# Designing a minibinder against a fungal TUDOR domain protein

How does a helical protein grip a surface made mostly of loops, where greasy side chains lie among charges and exposed backbone? It must cover the greasy parts while giving any polar group it buries a partner. That is the problem posed by this site on the hypervirulence associated protein TUDOR domain-containing protein from Xylariales. All structures and binding outcomes here are computed, not measured.

Target sequence: MPYQDSKVVFLPNSDRPTVRKYPDEPKFRPNDDVYIQSTGTTERRGPYVVLSVNNKRYTLGDANGQPIQNGQAFEEKDLVLKDPFE

Starting binder, 93 residues: SEREKRIKEFLNILKKVDPKAGKRLERMVNSSPKMADELIDFIDFVQDDLERAGIKEPPLSKLRNYLKKVARSHQQEYGGDPKIVKRLLKLLN

A model of the two together, with the target as the first chain:
């Protein structure tokens, strides 16, 4: 039985553009997995998938891609990016 | 070149995940400059995704499913699927 939980490094290229991190840039993208967690709380709901992004407002979907809460928009402060490796 | 280094590094990682997939993708890239261009765009997308998530050293054992997910995200964002990304998804399936 091989064990292969070694880690790999995608080394940053010094000539590669860095990810833009301006305050007006959306924090999340379509197809991100996120949890709903308001700032200052420890309870998380989810994960859900980001279906759309509009003016830093996010609609979320369930596991089948269907909008939750009738497509209600969520604010960035209420969302946390799910670690893609957990 | 830096471009060639990035392609080589990605393909070496892919070969650790799935040796047959890595070798097939390598042949495509070596035979077509367009495929190499498409792969570089995908590598940029993957590195941006890892940076947003704060991940510097993803675990090898979870890379197959991660690469499939991020390839699907790439397809969704770019509308007309690059052939290299579509092939990668098929190879990892």
């Amino acid at each position: 039985m091989p064990y292969q939980d070694s880690k790999v490094v995608f080394l940053p290229n010094s000539d590669r553009p860095t990810v833009r991190k301006y305050p007006d840039e959306p924090k999340f993208r379509p197809n991100d997995d996120v949890y709903i967690q308001s700032t200052g709380t420890t309870e998380r709901r989810g994960p859900y998938v980001v279906l759309s992004v509009n003016n830093k407002r996010y609609t979320l979907g369930d596991a089948n891609g269907q909008p939750i809460q009738n497509g209600q928009a969520f604010e960035e402060k209420d969302l946390v990016l799910k670690d893609p490796f957990e | 070149s830096e471009r060639e280094k990035r392609i080589k590094e990605f393909l070496n990682i892919l070969k650790k995940v799935d040796p047959k997939a890595g070798k097939r993708l390598e042949r495509m890239v070596n035979s077509s400059p367009k495929m190499a261009d498409e792969l570089i765009d995908f590598i940029d997308f993957v590195q941006d995704d890892l940076e947003r998530a704060g991940i510097k050293e993803p675990p090898l054992s979870k890379l197959r499913n991660y690469l499939k997910k991020v390839a699907r995200s790439h397809q969704q964002e770019y509308g007309g699927d690059p052939k290299i990304v579509k092939r990668l998804l098929k190879l990892l399936n």

In the starting model, the binder's first and third helices flank target Phe10, its third and fourth flank target Phe85, and a connecting loop runs along target Val8. Each candidate is made from the running best and compared with it.

## E9N

What happens to binding when the binder carries E9N? It is predicted to improve. Binder Glu9, in the first helix, has no lasting contact, whereas Asn9 lies against target Leu11 and hydrogen-bonds to the backbone of Val9 and Leu11. A short amide can both donate and accept hydrogen bonds, which plausibly suits exposed backbone. Binder Glu2 and Arg6 also gain hydrogen bonds, to target Ser14 and Leu11 respectively. This candidate becomes the running best.

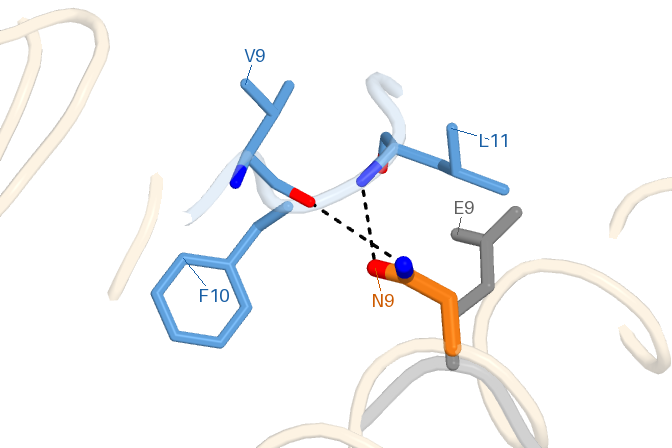
E9N beside target Val9, Phe10 and Leu11, with the old side chain gray, the new one orange and the target blue. In every panel, a dashed line is a polar contact in that particular model; the description keeps to bonds found in a majority of the models.

## K5E/D48S/E51G/P59F

Does K5E/D48S/E51G/P59F show enhanced affinity over the running best? No, predicted affinity is greatly diminished. Binder Ser48 cannot keep aspartate's salt bridge to target Arg16, and Phe59 trades proline's contact with target Phe85 for Lys7. Binder Glu5 and Gly51 hardly engage, and the first helix loses hydrogen bonds. Any of these losses could contribute.

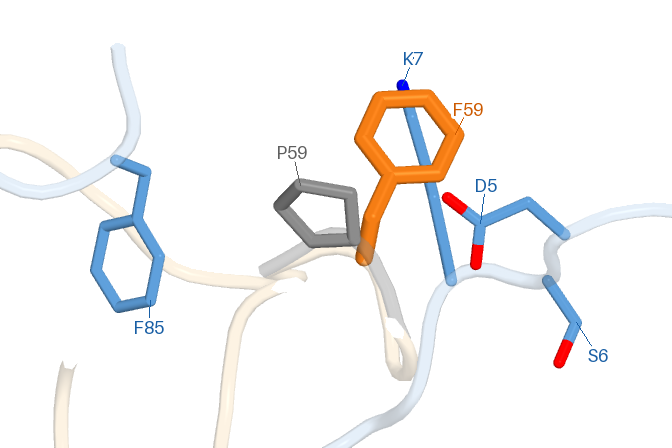
P59F with target Asp5, Ser6, Lys7 and Phe85.

## R52N

Does R52N render the binder less effective? Yes, it is predicted to bind less well. Binder Arg52, in the third helix, forms a salt bridge with target Asp32 and hydrogen-bonds to the Lys27 backbone. Shorter, neutral Asn52 keeps neither. Arginine's reach and charge apparently outweigh the cost of lying against the target's positive Arg29.

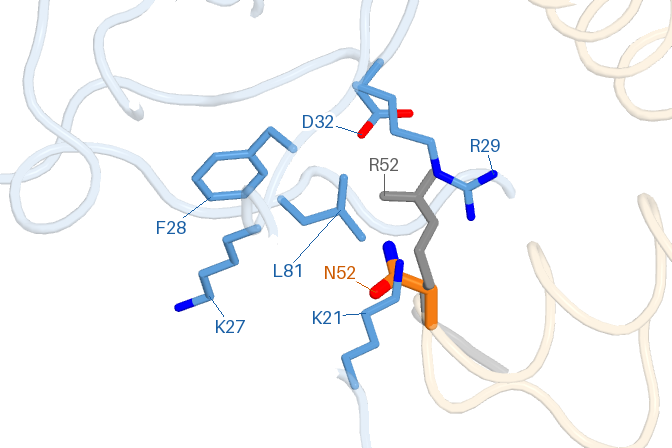
R52N with target Lys27, Arg29 and Asp32.

## E2R/N9A/I13V

Should E2R/N9A/I13V be considered a gain-of-binding variant? No, it loses binding in the model. Binder Arg2 gives up glutamate's hydrogen bonds to target Ser14 and brings a positive charge near target Arg16. Binder Ala9 touches target Pro12 but has no amide to offer the backbone. Binder Val13 still meets target Val8 and Phe10, so the polar losses seem the likelier cause.

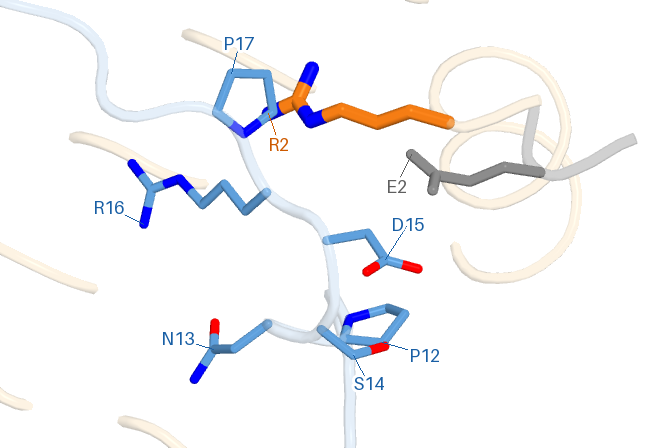
E2R near target Pro12, Ser14 and Arg16.

## I13T/F45H/Y66E/K69H

Would you regret ordering I13T/F45H/Y66E/K69H? Probably, since predicted binding is far worse. The complex cannot be modelled reliably, so only the old contacts are informative. Binder Ile13 covers target Val8 and Phe10, Phe45 meets target Arg29, Tyr66 covers target Pro84 and Phe85, and Lys69 pairs with target Asp33. The replacements may shed too much hydrophobic contact while also weakening a charge pair.

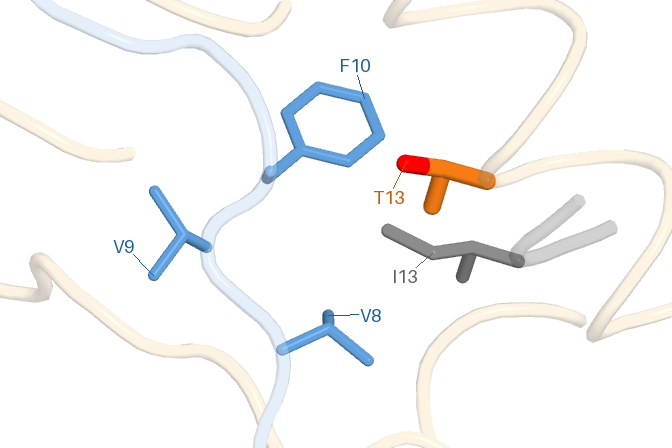
I13T beside target Val8, Val9 and Phe10.

## R6A/N9L/F45L/Q76H

Does R6A/N9L/F45L/Q76H confer improved recognition of the target? No, predicted recognition worsens sharply. Binder Arg6 and Asn9 both hydrogen-bond to the target's Leu11 backbone, which alanine and leucine side chains cannot do. Binder Leu45 only grazes target Arg29, where phenylalanine offers a broad face, and His76 finds no lasting partner. Losing the hold on the target's loop is a plausible part of the cost.

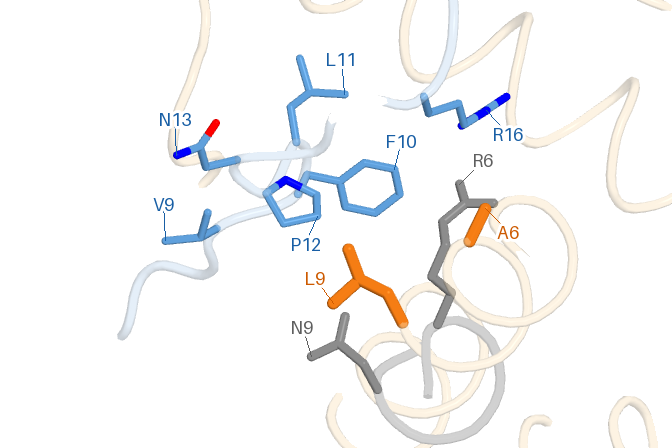
N9L and R6A along target Val9 to Asn13.

## I13W/Q47L/P58L/P59Y

How does binding respond to I13W/Q47L/P58L/P59Y? It is predicted to deteriorate severely, and no trustworthy arrangement emerges. Binder Leu47 lacks the amide with which glutamine bonds to the backbone of target Phe10 and Leu11. The other changes add bulk where the binder already touches target Val8, Phe10 or Phe85. Crowding is possible, but no single change can be blamed.

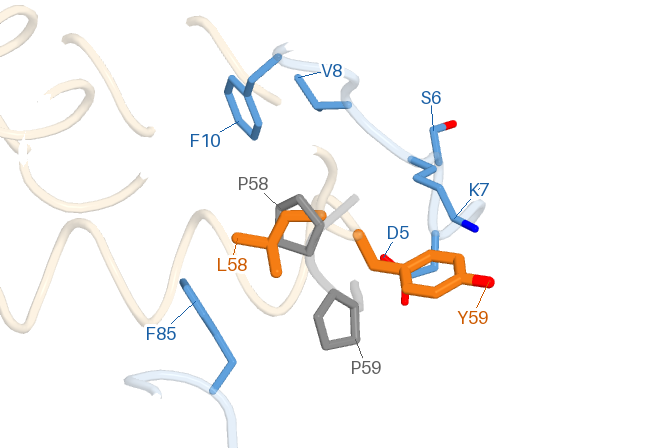
P58L and P59Y near target Val8, Phe10 and Phe85.

## S61Q

Is affinity enhanced by S61Q? No, computed affinity is comparable. Binder Ser61, near the start of the fourth helix, hydrogen-bonds to target Asp5, and Gln61 lets go of it. Binder Leu63 meanwhile gains contact with target Phe10. Either that compensates, or the bonds to Asp5 are worth little against competing water. Serine stays.

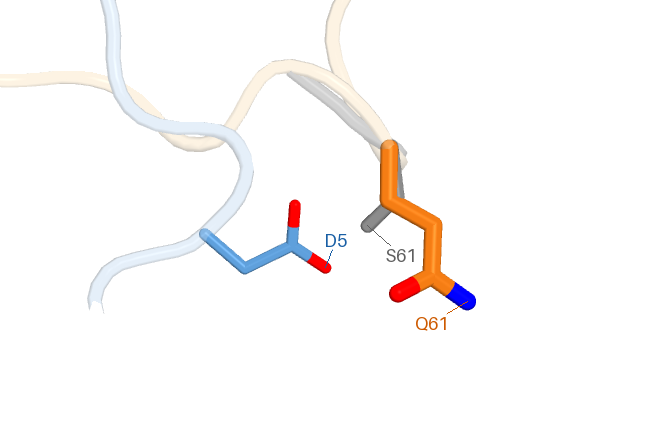
S61Q beside target Asp5.

## D44H/L50I/E57Q/Y66Q

Does D44H/L50I/E57Q/Y66Q make the binder less effective? Yes, much less, according to the prediction. Yet binder Ile50, Gln57 and Gln66 keep their predecessors' partners, and His44 settles against target Arg16. Glutamine may cover target Pro84 and Phe85 less well than tyrosine, and binder Glu2 and Arg6 lose hydrogen bonds elsewhere. The local contacts do not explain so large a drop.

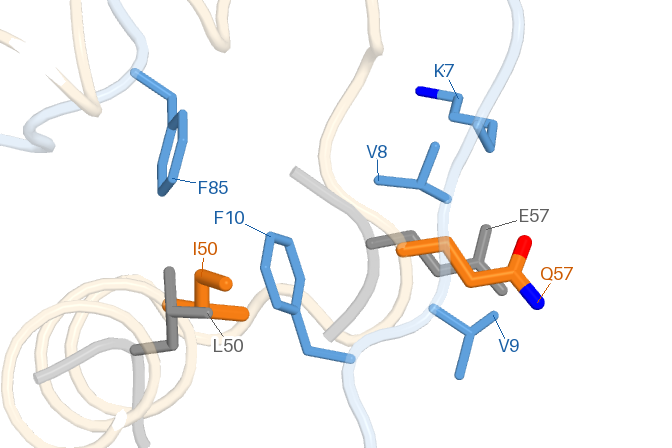
E57Q and L50I with target Lys7, Val9, Phe10 and Phe85.

## I55H

Does I55H count as a gain-of-binding variant? No, its predicted effect is neutral. In the binder's loop, His55 keeps isoleucine's contact with target Phe85 and adds a hydrogen bond to target Asp83. The new bond may merely repay the cost of stripping water from polar groups. Isoleucine stays.

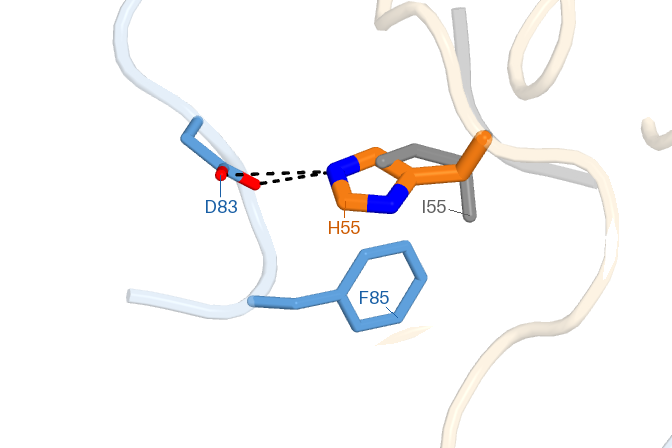
I55H with target Asp83 and Phe85.

## E2Q/N9I/E57N/L63E

Would ordering E2Q/N9I/E57N/L63E be cause for regret? Probably, as modelled binding gets much worse. The binder shifts on the target, and its Gln2, Ile9 and Asn57 all lose their predecessors' contacts, including the hydrogen bonds to target Ser14, Val9 and Leu11. Binder Glu63 puts a charge against greasy target Val8, where leucine seems the better match. The shift makes individual effects hard to separate.

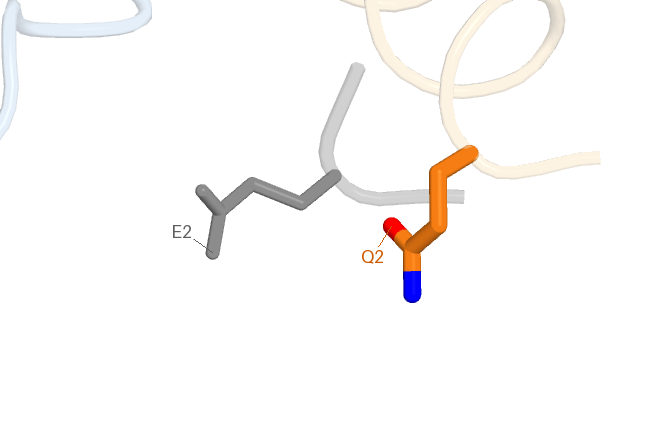
E2Q, with the old binder laid onto the new pose and no target residue close enough to draw.

## I13L/I55E/P58Q/P59V

Is recognition improved by I13L/I55E/P58Q/P59V? No, it is predicted to worsen greatly, with no dependable model of the complex. All the original binder residues touch target Phe10 or Phe85. Binder Glu55 and Gln58 bring polar groups to this greasy patch, and removing both prolines may loosen the loop. Both explanations remain conjecture.

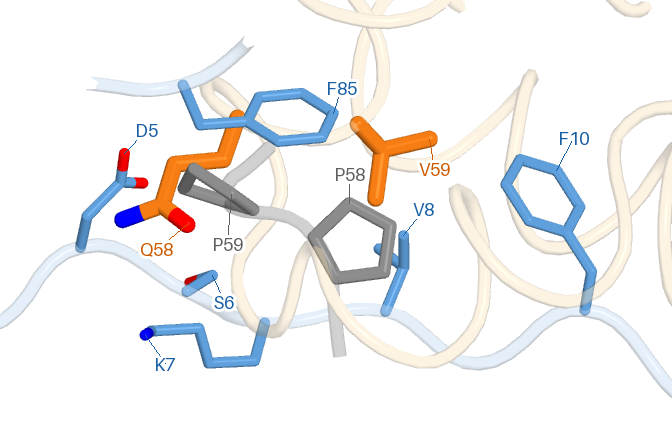
P58Q and P59V near target Val8, Phe10 and Phe85, with the variant laid onto the earlier design's pose.

## K5A/A53H/P58V/A71G

What does K5A/A53H/P58V/A71G do to binding? The prediction is that it improves. Binder His53, in the third helix, keeps alanine's contact with target Pro84 and extends to Leu81. Binder Val58 touches fewer side chains than proline but preserves the backbone pairing with target Val8 and the contact with Phe85. Binder Ala5 and Gly71 contribute little or no contact.

Elsewhere, binder Ile55 gains target Pro84, while Gln47 loses its bond to target Leu11. Fuller coverage around Pro84 may explain the gain, though no change is tested alone. This candidate becomes the running best.

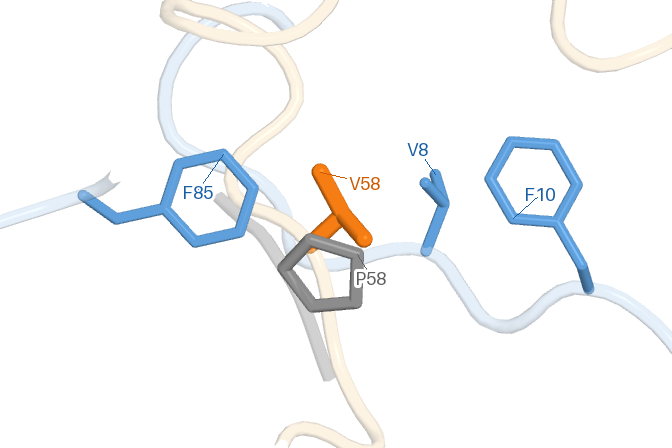
P58V with target Val8, Phe10 and Phe85.

## R72I/Q76L/R87E

Does R72I/Q76L/R87E show enhanced affinity? Yes, predicted affinity is enhanced. In the binder's fourth helix, Leu76 rests against target Pro30 and Asn31, which glutamine only brushes, and Ile72 comes just within reach of Asn31. Binder Glu87, like the arginine before it, stays clear of the target. A nonpolar side chain against proline's ring is a reasonable explanation, although the credit belongs to the set. This is the new running best.

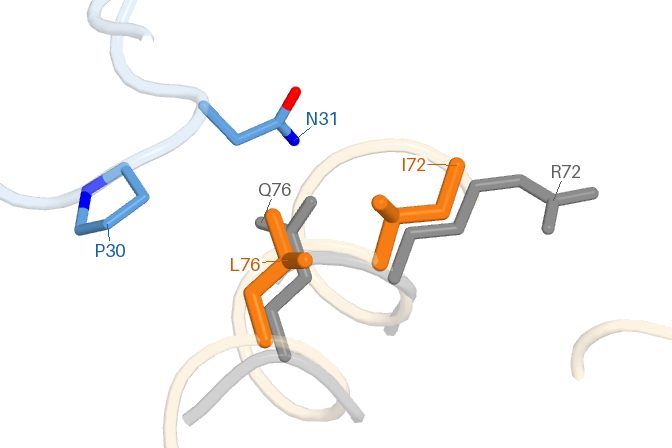
Q76L and R72I beside target Pro30 and Asn31.

## L76Y

Does L76Y leave the binder less effective? No, it is equally effective in the model. Binder Tyr76 meets the same target residues, Pro30 and Asn31. Leucine appears to cover the useful surface already, leaving little for a larger ring to add. Leucine stays.

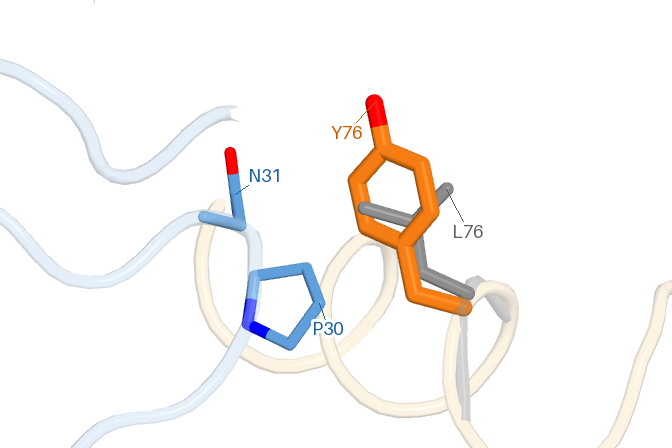
L76Y beside target Pro30 and Asn31.

## D48E/E51Q/H53N/L63F

Should D48E/E51Q/H53N/L63F be called a gain-of-binding variant? No, it is expected to lose binding. In the running best, binder Asp48 forms salt bridges with target Arg16 and Arg29. Glu48 loses them despite having the same charge, which suggests that length matters too. Binder Asn53 lacks the hydrogen bond that histidine now makes to the target's Lys82 backbone. Binder Phe63 still meets target Phe10, and Gln51 gives up only a glancing contact.

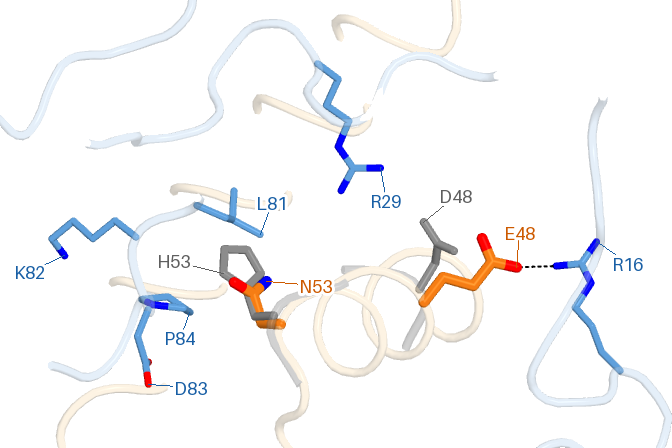
H53N and D48E with target Arg16, Arg29, Leu81, Lys82 and Pro84.

## E51V/P59V/K62E/E77L

Might you regret ordering E51V/P59V/K62E/E77L? Probably, because predicted binding falls steeply and the binder's placement becomes uncertain. Binder Pro59 and Lys62 both lie against target Phe85, whereas Glu51 and Glu77 hardly participate. Valine may reshape the loop, and Glu62 could be repelled by the target's acidic tail, but neither idea can be checked here.

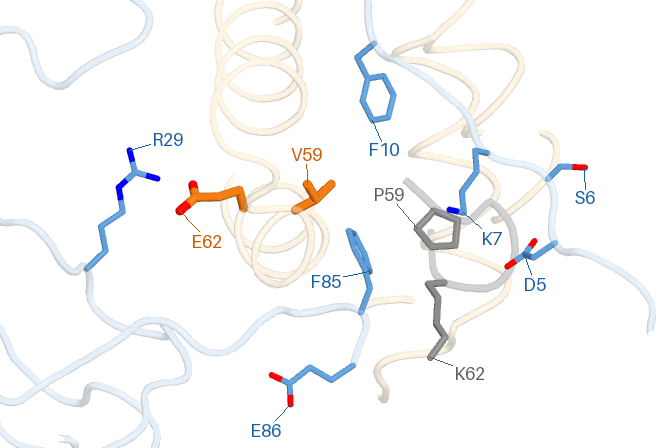
P59V and K62E near target Lys7, Phe85 and Glu86, with the variant laid onto the earlier design's pose.

## E2R/D48Y/I55M/E57I

Does E2R/D48Y/I55M/E57I confer better recognition? No, computed recognition worsens. Binder Tyr48 swaps the salt bridges to target Arg16 and Arg29 for a hydrogen bond to target Glu25. Binder Arg2 leaves target Ser14 for the Pro12 backbone, Met55 trades target Pro84 for Asp83, and Ile57 adds contact with target Val9. Binder Glu77 picks up target Arg29, but the new contacts apparently fail to replace the old.

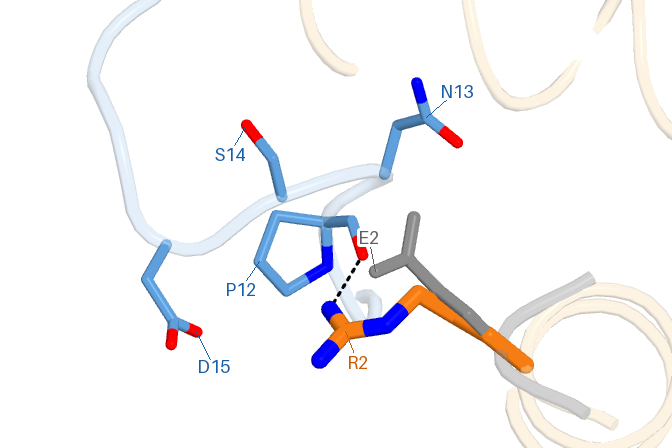
E2R near target Pro12, Asn13 and Ser14.

## What this target wants

The overall best carries E9N, K5A/A53H/P58V/A71G and R72I/Q76L/R87E. It is predicted to bind far better than the start, with a confidently modelled interface.

Final binder: SEREARIKNFLNILKKVDPKAGKRLERMVNSSPKMADELIDFIDFVQDDLERHGIKEVPLSKLRNYLKKVGISHQLEYGGDPKIVKELLKLLN

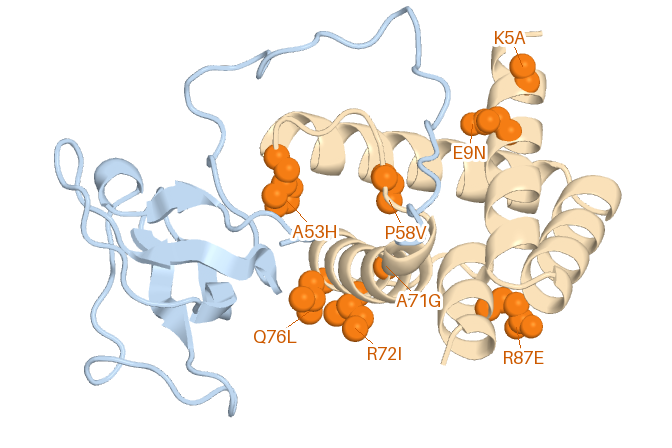
The final complex, with the target pale blue, the binder pale orange and side chains that differ from the start as orange spheres.

The predictions favor a hydrophobic center. Binder Phe10, Ile13, Val46, Leu50 and Leu63 surround target Phe10, while binder Ile55, Val58, Pro59 and Tyr66 cover target Phe85. The binder's backbone at 58 and 60 pairs with target Val8 and Ser6. Toward the edges, the models favor binder His53 by target Pro84, and leucine or tyrosine at 76 against target Pro30.

They also favor well-placed polar side chains: binder Arg6, Asn9 and Gln47 for the backbone around target Leu11, Glu2 for target Ser14, Asp48 for target Arg16 and Arg29, Arg52 for target Asp32, and Lys69 for target Asp33. Of these, only Asn9 and Arg52 are supported by single changes. Binder positions 55 and 61 tolerate histidine and glutamine, respectively.

The predictions discourage trading Arg52 for a short, neutral side chain. Less certainly, because the changes come in groups, they discourage replacing Glu2, Asn9, Asp48 or Pro59, and placing charges against the hydrophobic center.